# Side-chain substitutions in a minibinder against a DUF1934 protein

The target, a bacterial DUF1934 domain-containing protein: MTPRRAVVELELISRIDQDGDCTETRTFARGELTRLRDSVTLAYREPDGDSRTQIRLSENGQALIHRTGEFSGRIPVCPGEWAEFLYHTPYGDLELACEGLELLLEEENTAGQLVLRYRIGTPDGDIISENHITIIYKESAN

The starting 63-residue minibinder: DKVKLKIEFGGIKLNMYTPEENPEKFKEFFEKLKKKSKKKSKSFFKILFRFLFGDHKGFFSSR

Predicted structure:
Amino acid sequence: MTPRRAVVELELISRIDQDGDCTETRTFARGELTRLRDSVTLAYREPDGDSRTQIRLSENGQALIHRTGEFSGRIPVCPGEWAEFLYHTPYGDLELACEGLELLLEEENTAGQLVLRYRIGTPDGDIISENHITIIYKESAN
Amino acid sequence: DKVKLKIEFGGIKLNMYTPEENPEKFKEFFEKLKKKSKKKSKSFFKILFRFLFGDHKGFFSSR
């Protein structure tokens, strides 16, 4: 099966909850959707920045968030499981862990909605935040 | 080539590996965060993670 690629317009709604303190941000971006038989990948960058984010959702119900740039990492989102990862920064590398809570993808023709819920913590079992990401995408008409 | 550091505040321990050539830069950053958080551990980690993953946006929005 040949990979299918499309340019998409994205609306990203990010909510981070830290012990009752919630921060919500809303970002619009242009990106690329790649469909394979067993996965869907959304990739985007901010027009004014150098950072890139790729989110791959696999048919096995796992996701991988790959951020590149000055702050970078590969964040495994596995429902019901804690997975460790290293987060790279200009000041050093941080040992972190991620637990997936919910991964949903709903597609309708040329549009779709991706929902990711997960926790970020430490390998020692401390929970730092609960993150809720919603990405609404639509393939560009032109 | 890297030095292991532990950041501990409010009972939470975070391991970090920093290059030897930048320890002073990290110390200044850490002290600035402690002042900005007014020594509240929840505020400290909130500000830290917002900076690490984004300065004014959510975790996935940081660049």

At the outset, the binder's second strand paired with the target's backbone at Asp93 and Glu95, and its first helix rested on target Tyr91. Its second helix covered a hydrophobic surface including target Phe71, Tyr87 and Leu96.

All structures and binding effects described here came from computation, not experiment. Each mutant was compared with the template, the best design up to that point. Substitutions always refer to the binder.

## Lys57Asp and Phe59Met

Neither loop residue had a steady target contact. Predicted affinity stayed about level, and the template was kept. The mutant could not be placed confidently, so its contacts were uncertain.

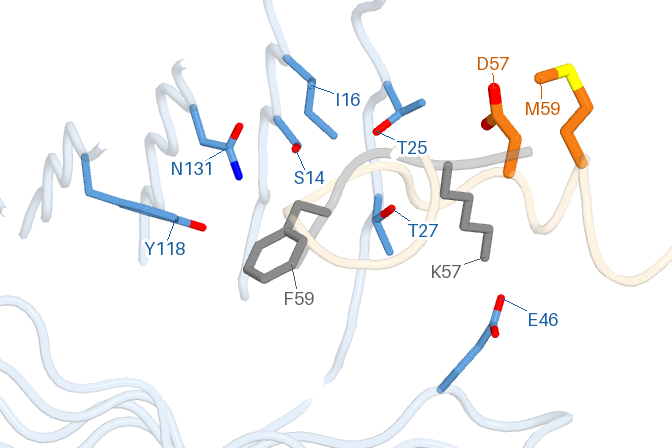
Lys57Asp and Phe59Met overlaid on the template's pose near target Ser14, Thr27 and Tyr118, with old side chains gray, new ones orange and target residues blue. In every panel, a dashed line is a polar contact in that particular model; the description keeps to bonds found in a majority of the models.

## Phe45Ser and Phe49Tyr

In the second helix, Phe45 grazed target Gln18 and Ile128, while Phe49 lay against target Leu96, Ile120 and Ile128. Predicted affinity increased, making this mutant the template.

The binder shifted, with Ser45 hydrogen-bonding to target Asp19 and Tyr49 to target Asn131. Hydroxyl groups probably suited this partly polar region, though neither substitution was tested alone.

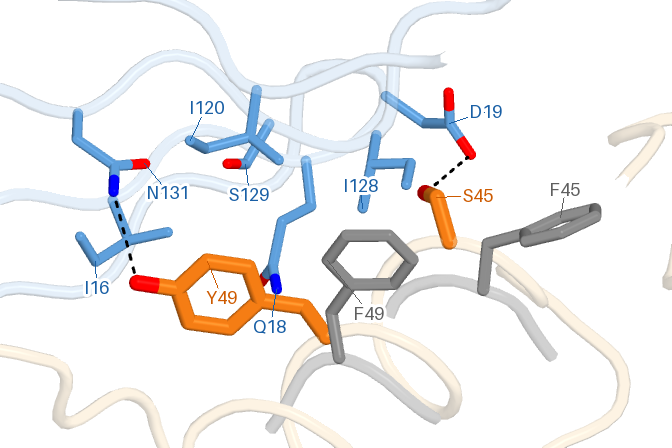
Phe45Ser and Phe49Tyr with target Gln18, Asp19, Ile128 and Asn131.

## Tyr17Arg, Thr18Val and Ser43Thr

Tyr17, in the second strand, paired with the backbone of target Asp93 and hydrogen-bonded to Glu95. Its neighbor Thr18 and loop residue Ser43 only brushed the target. The combination was computed to be favorable and was carried forward.

Arg17 kept the pairing and formed a salt bridge with target Glu95, while Val18 and Thr43 remained peripheral. Charge complementarity may have contributed.

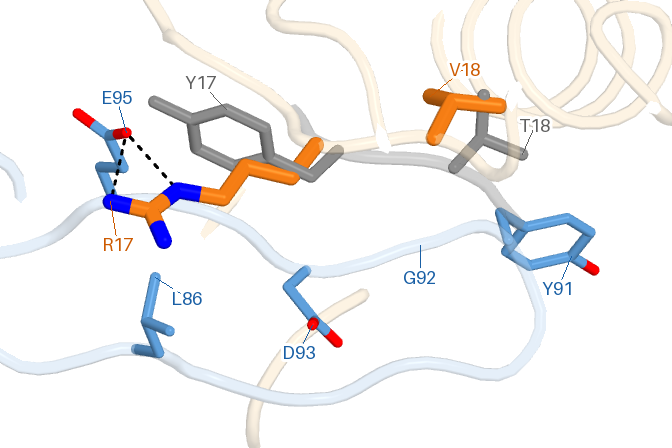
Tyr17Arg and Thr18Val with target Tyr91, Asp93 and Glu95.

## Asn15His, Phe29Tyr and Thr43Arg

Asn15 paired with target Glu95, Phe29 in the first helix touched target Tyr91 and Leu94, and Thr43 skimmed target Asp19. Predicted affinity decreased, so the template stood.

His15 gained a hydrogen bond to target Asp124, but Tyr29 lost target Leu94 and Arg43 found no steady partner. Looser packing may have outweighed the new bond.

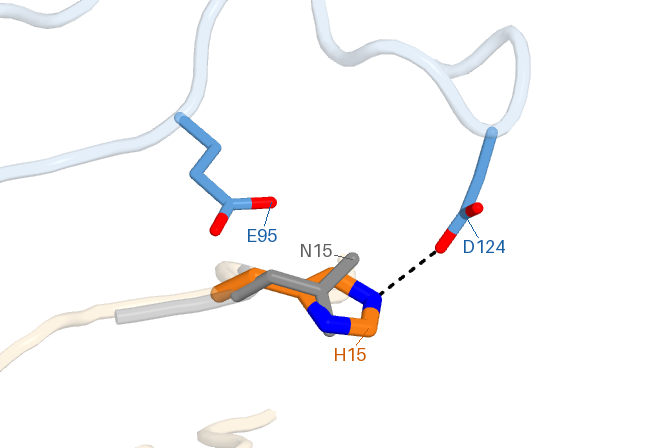
Asn15His with target Glu95 and Asp124.

## Lys46Gln

Lys46, in the second helix, leaned on target Gln18. The substitution was computed to be neutral and was not adopted. Gln46 kept that contact and hydrogen-bonded to target Asp21, suggesting that a positive charge was dispensable here.

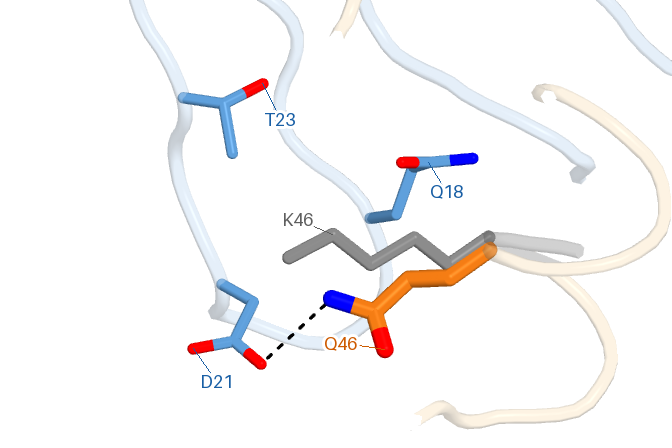
Lys46Gln with target Gln18, Asp21 and Thr23.

## Met16Tyr, Glu28Trp and His56Val

Met16, in the second strand, contacted target Tyr91, Gly92 and Leu94. Helical residues Glu28 and His56 touched target Tyr91 and Phe71, respectively. The set was computed to be unfavorable and was dropped.

The binder moved: Tyr16 retained only target Leu94, Trp28 had no steady contact, and Val56 stayed on target Phe71. The larger rings may have fitted poorly around target Tyr91.

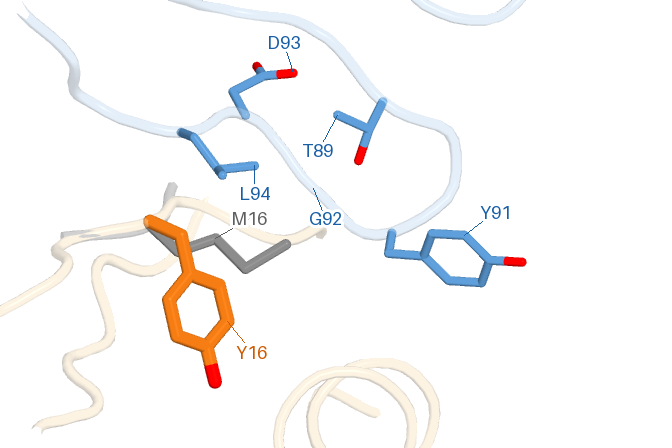
Met16Tyr with target Tyr91, Gly92 and Leu94.

## Lys46Glu

The template's Lys46 still rested on target Gln18. Reversing its charge decreased predicted affinity, and lysine stayed. Glu46 sat close to target Asp21, so repulsion was the likely cause, consistent with the tolerance for neutral glutamine.

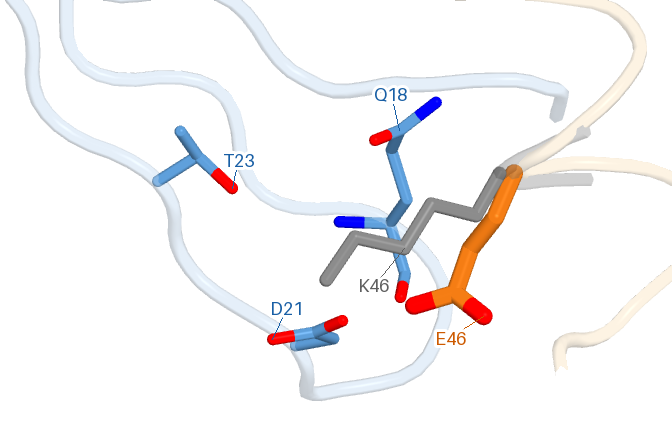
Lys46Glu with target Gln18, Asp21 and Thr23.

## Glu28Phe and Phe51His

Glu28 and the second helix's Phe51 both touched target Tyr91. Predicted affinity fell sharply, and the pair was discarded.

In a shifted pose, Phe28 had no steady contact and His51 merely grazed target Phe71. Putting a polar ring on this hydrophobic surface may have been part of the cost.

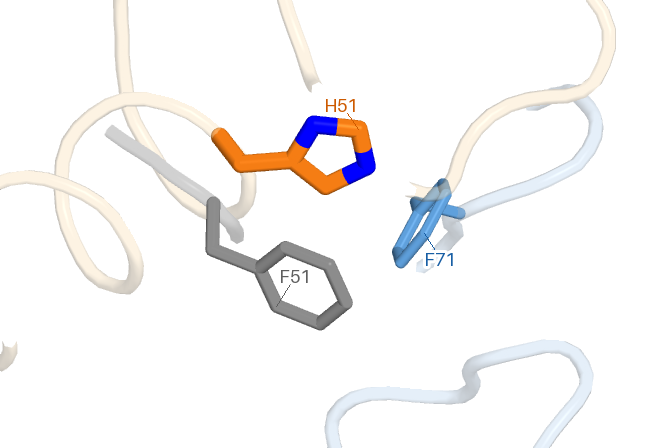
Phe51His near target Phe71, with the template overlaid on the mutant's pose.

## Met16Ala

Met16 lay against target Tyr91, Gly92 and Leu94. Shortening it increased predicted affinity and gave a new template.

Ala16 itself made little contact, but binder Phe26 now reached target Tyr91 and Leu94, and binder Phe51 regained target Phe71. The smaller side chain probably let these rings settle against the target.

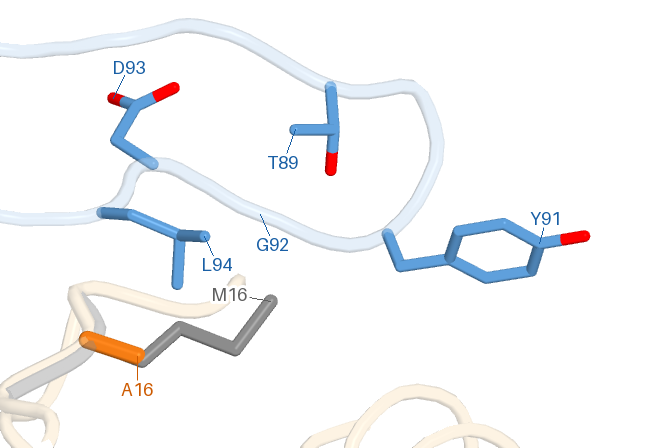
Met16Ala with target Tyr91, Asp93 and Leu94.

## Lys4Leu and Leu14Glu

Lys4, in the first strand, brushed target Glu95, and Leu14, in the second, brushed target Leu96 and Thr122. The pair was computed to be strongly unfavorable and was not kept.

No reliable pose emerged. A carboxylate facing a hydrophobic patch was a plausible but unconfirmed cause.

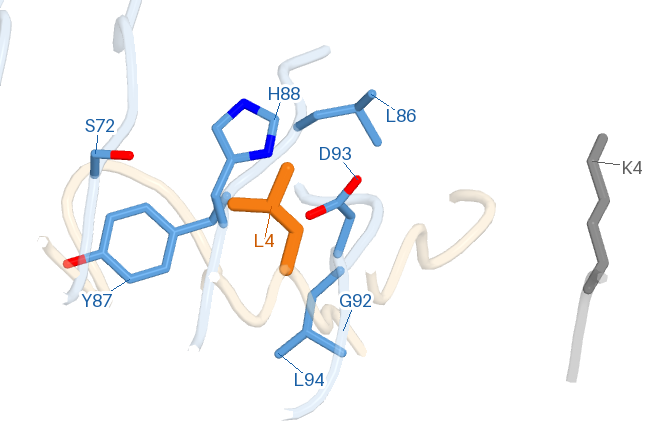
Lys4Leu overlaid on the template's pose near target Leu86, Asp93 and Leu94.

## Lys4Arg and Phe59Ile

Lys4 lightly touched target Glu95. Phe59 by now nestled among target Tyr44, Ile55, Ile65, Tyr118, Ile133 and Ile135. Predicted affinity hardly moved, leaving the template in place.

Arg4 formed a salt bridge with target Glu95, while Ile59 packed against less of the pocket. The effects may have canceled.

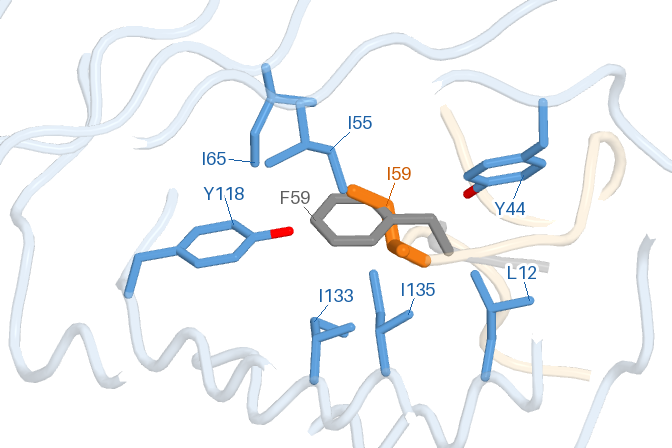
Phe59Ile with target Ile55, Ile65, Ile133 and Ile135.

## Phe26Gln, Lys46Arg and Asp55Asn

In the helices, Phe26 covered target Tyr91 and Leu94, Lys46 now formed a salt bridge with target Asp21, and Asp55 had no steady partner. A large decrease in predicted affinity ruled this mutant out.

Its pose was uncertain. Losing the Phe26 ring was a reasonable suspect, since the other substitutions were more conservative.

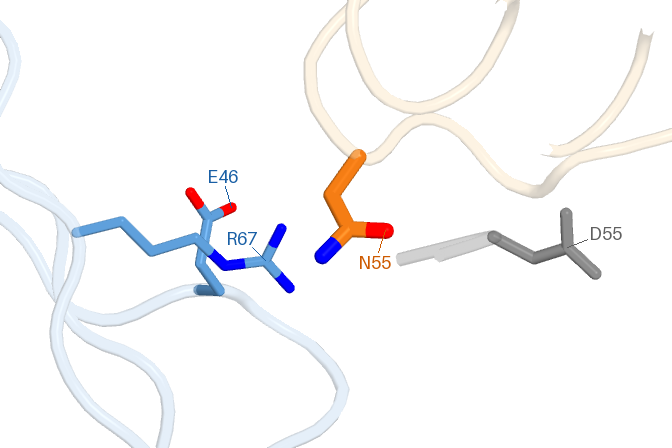
Asp55Asn overlaid on the template's pose near target Glu46 and Arg67.

## Lys2Ile and Phe53Leu

Lys2, in the first strand, formed a salt bridge with target Asp93. Phe53, in the second helix, contacted target Tyr87 and Ile120. Predicted affinity dropped steeply, and the template was retained.

The binder shifted, Ile2 lost the salt bridge, and Leu53 moved to target Ile16 and Ile133. Either the missing charge or the missing ring could have been responsible.

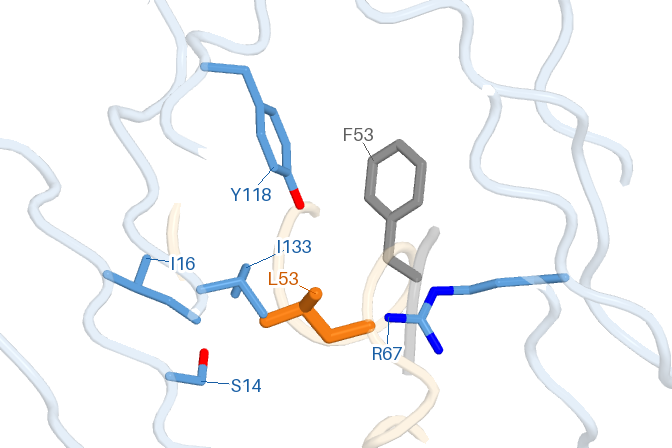
Phe53Leu near target Ile16, Arg67 and Ile133, with the template overlaid on the mutant's pose.

## Lys13Leu, Phe29Thr and Gly58Ser

Lys13, in the second strand, made a backbone hydrogen bond to target Asp126. Phe29 touched target Tyr91, and loop residue Gly58 skimmed the target around Thr27. Together, the substitutions were computed to be highly unfavorable and were set aside.

Leu13 and Thr29 kept those contacts, while Ser58 had no steady ones. Removing a positive charge beside an acidic loop, or restricting the flexible glycine position, may have hurt.

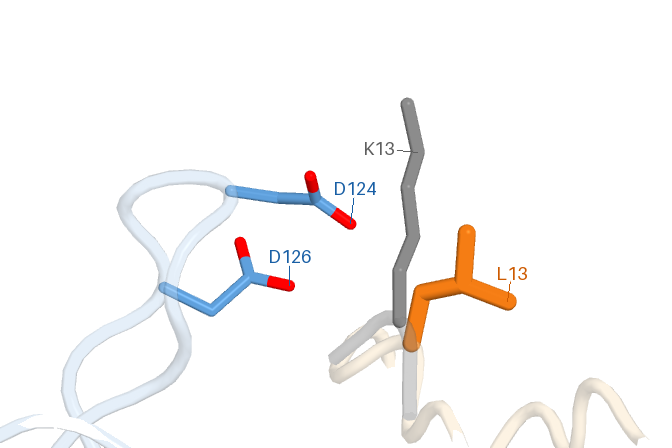
Lys13Leu with target Asp124 and Asp126.

## Leu14Phe

Leu14 only grazed target Leu96 and Thr122. Predicted affinity decreased greatly, so leucine remained.

Phe14 packed against target Leu94, Leu96, Thr122 and Ile128, yet binder Thr43 and Lys57 lost hydrogen bonds elsewhere. The local contacts did not explain the outcome, although the ring may have disturbed the overall fit.

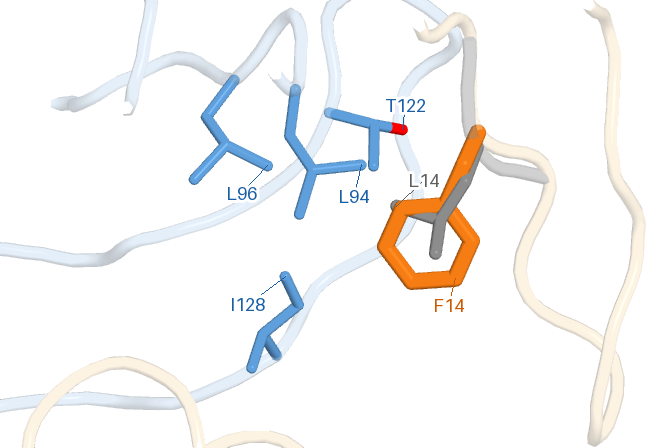
Leu14Phe with target Leu94, Leu96, Thr122 and Ile128.

## Lys13Arg and Asn15Arg

Lys13 bonded through its backbone to target Asp126, and Asn15 paired with target Glu95. This pair was computed to be favorable and became the template.

Both backbone interactions persisted, while Arg13 added a salt bridge with target Asp126 and Arg15 one with target Asp124. Long, positively charged side chains apparently suited this acidic loop.

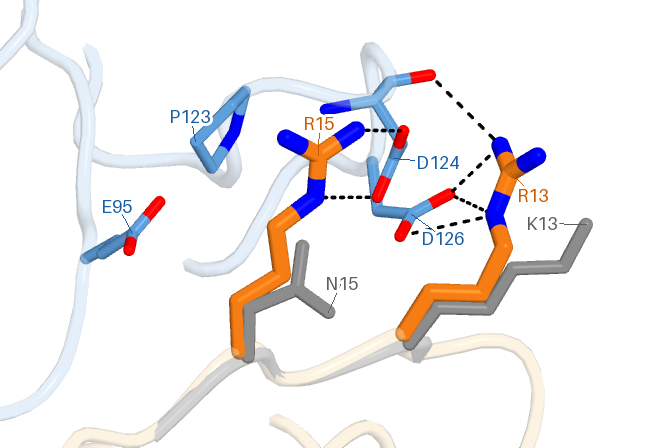
Lys13Arg and Asn15Arg with target Glu95, Asp124 and Asp126.

## What the predictions favor

The best design overall: DKVKLKIEFGGIRLRARVPEENPEKFKEFFEKLKKKSKKKSKTFSKILYRFLFGDHKGFFSSR

It carried Lys13Arg, Asn15Arg, Met16Ala, Tyr17Arg, Thr18Val, Ser43Thr, Phe45Ser and Phe49Tyr. Its interface was modelled confidently, and its predicted affinity was far above that of the starting design.

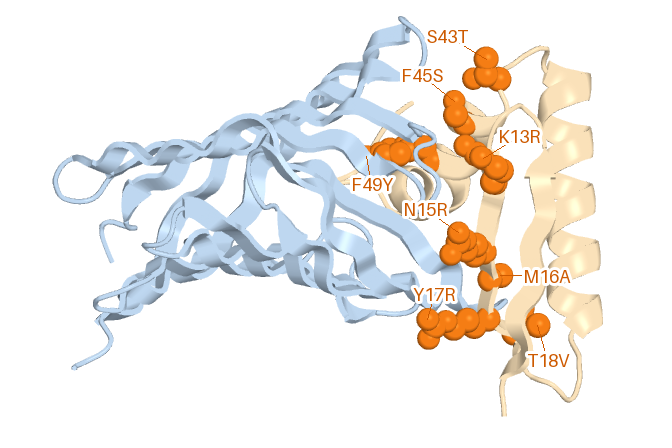
The final complex, with the target pale blue, the binder pale orange and substituted side chains as orange spheres.

The predictions favored a binder strand paired with the target's edge, with basic residues at binder positions 2, 13, 15 and 17 facing target Asp93, Asp126, Asp124 and Glu95, respectively. Between them, small alanine was preferred at 16, and leucine over phenylalanine at 14.

Binder phenylalanines 26, 29, 51 and 53 covered the hydrophobic surface around target Tyr87, Tyr91 and Leu94, and Phe59 filled a separate pocket. Hydroxyl-bearing side chains at binder positions 43, 45 and 49 matched target Asp19 and Asn131.

The models argued against an acidic residue at 46 and, less certainly because the substitutions came in groups, against large rings at 16 or 28 and replacing the helical phenylalanines. Extra contacts alone did not guarantee higher predicted affinity.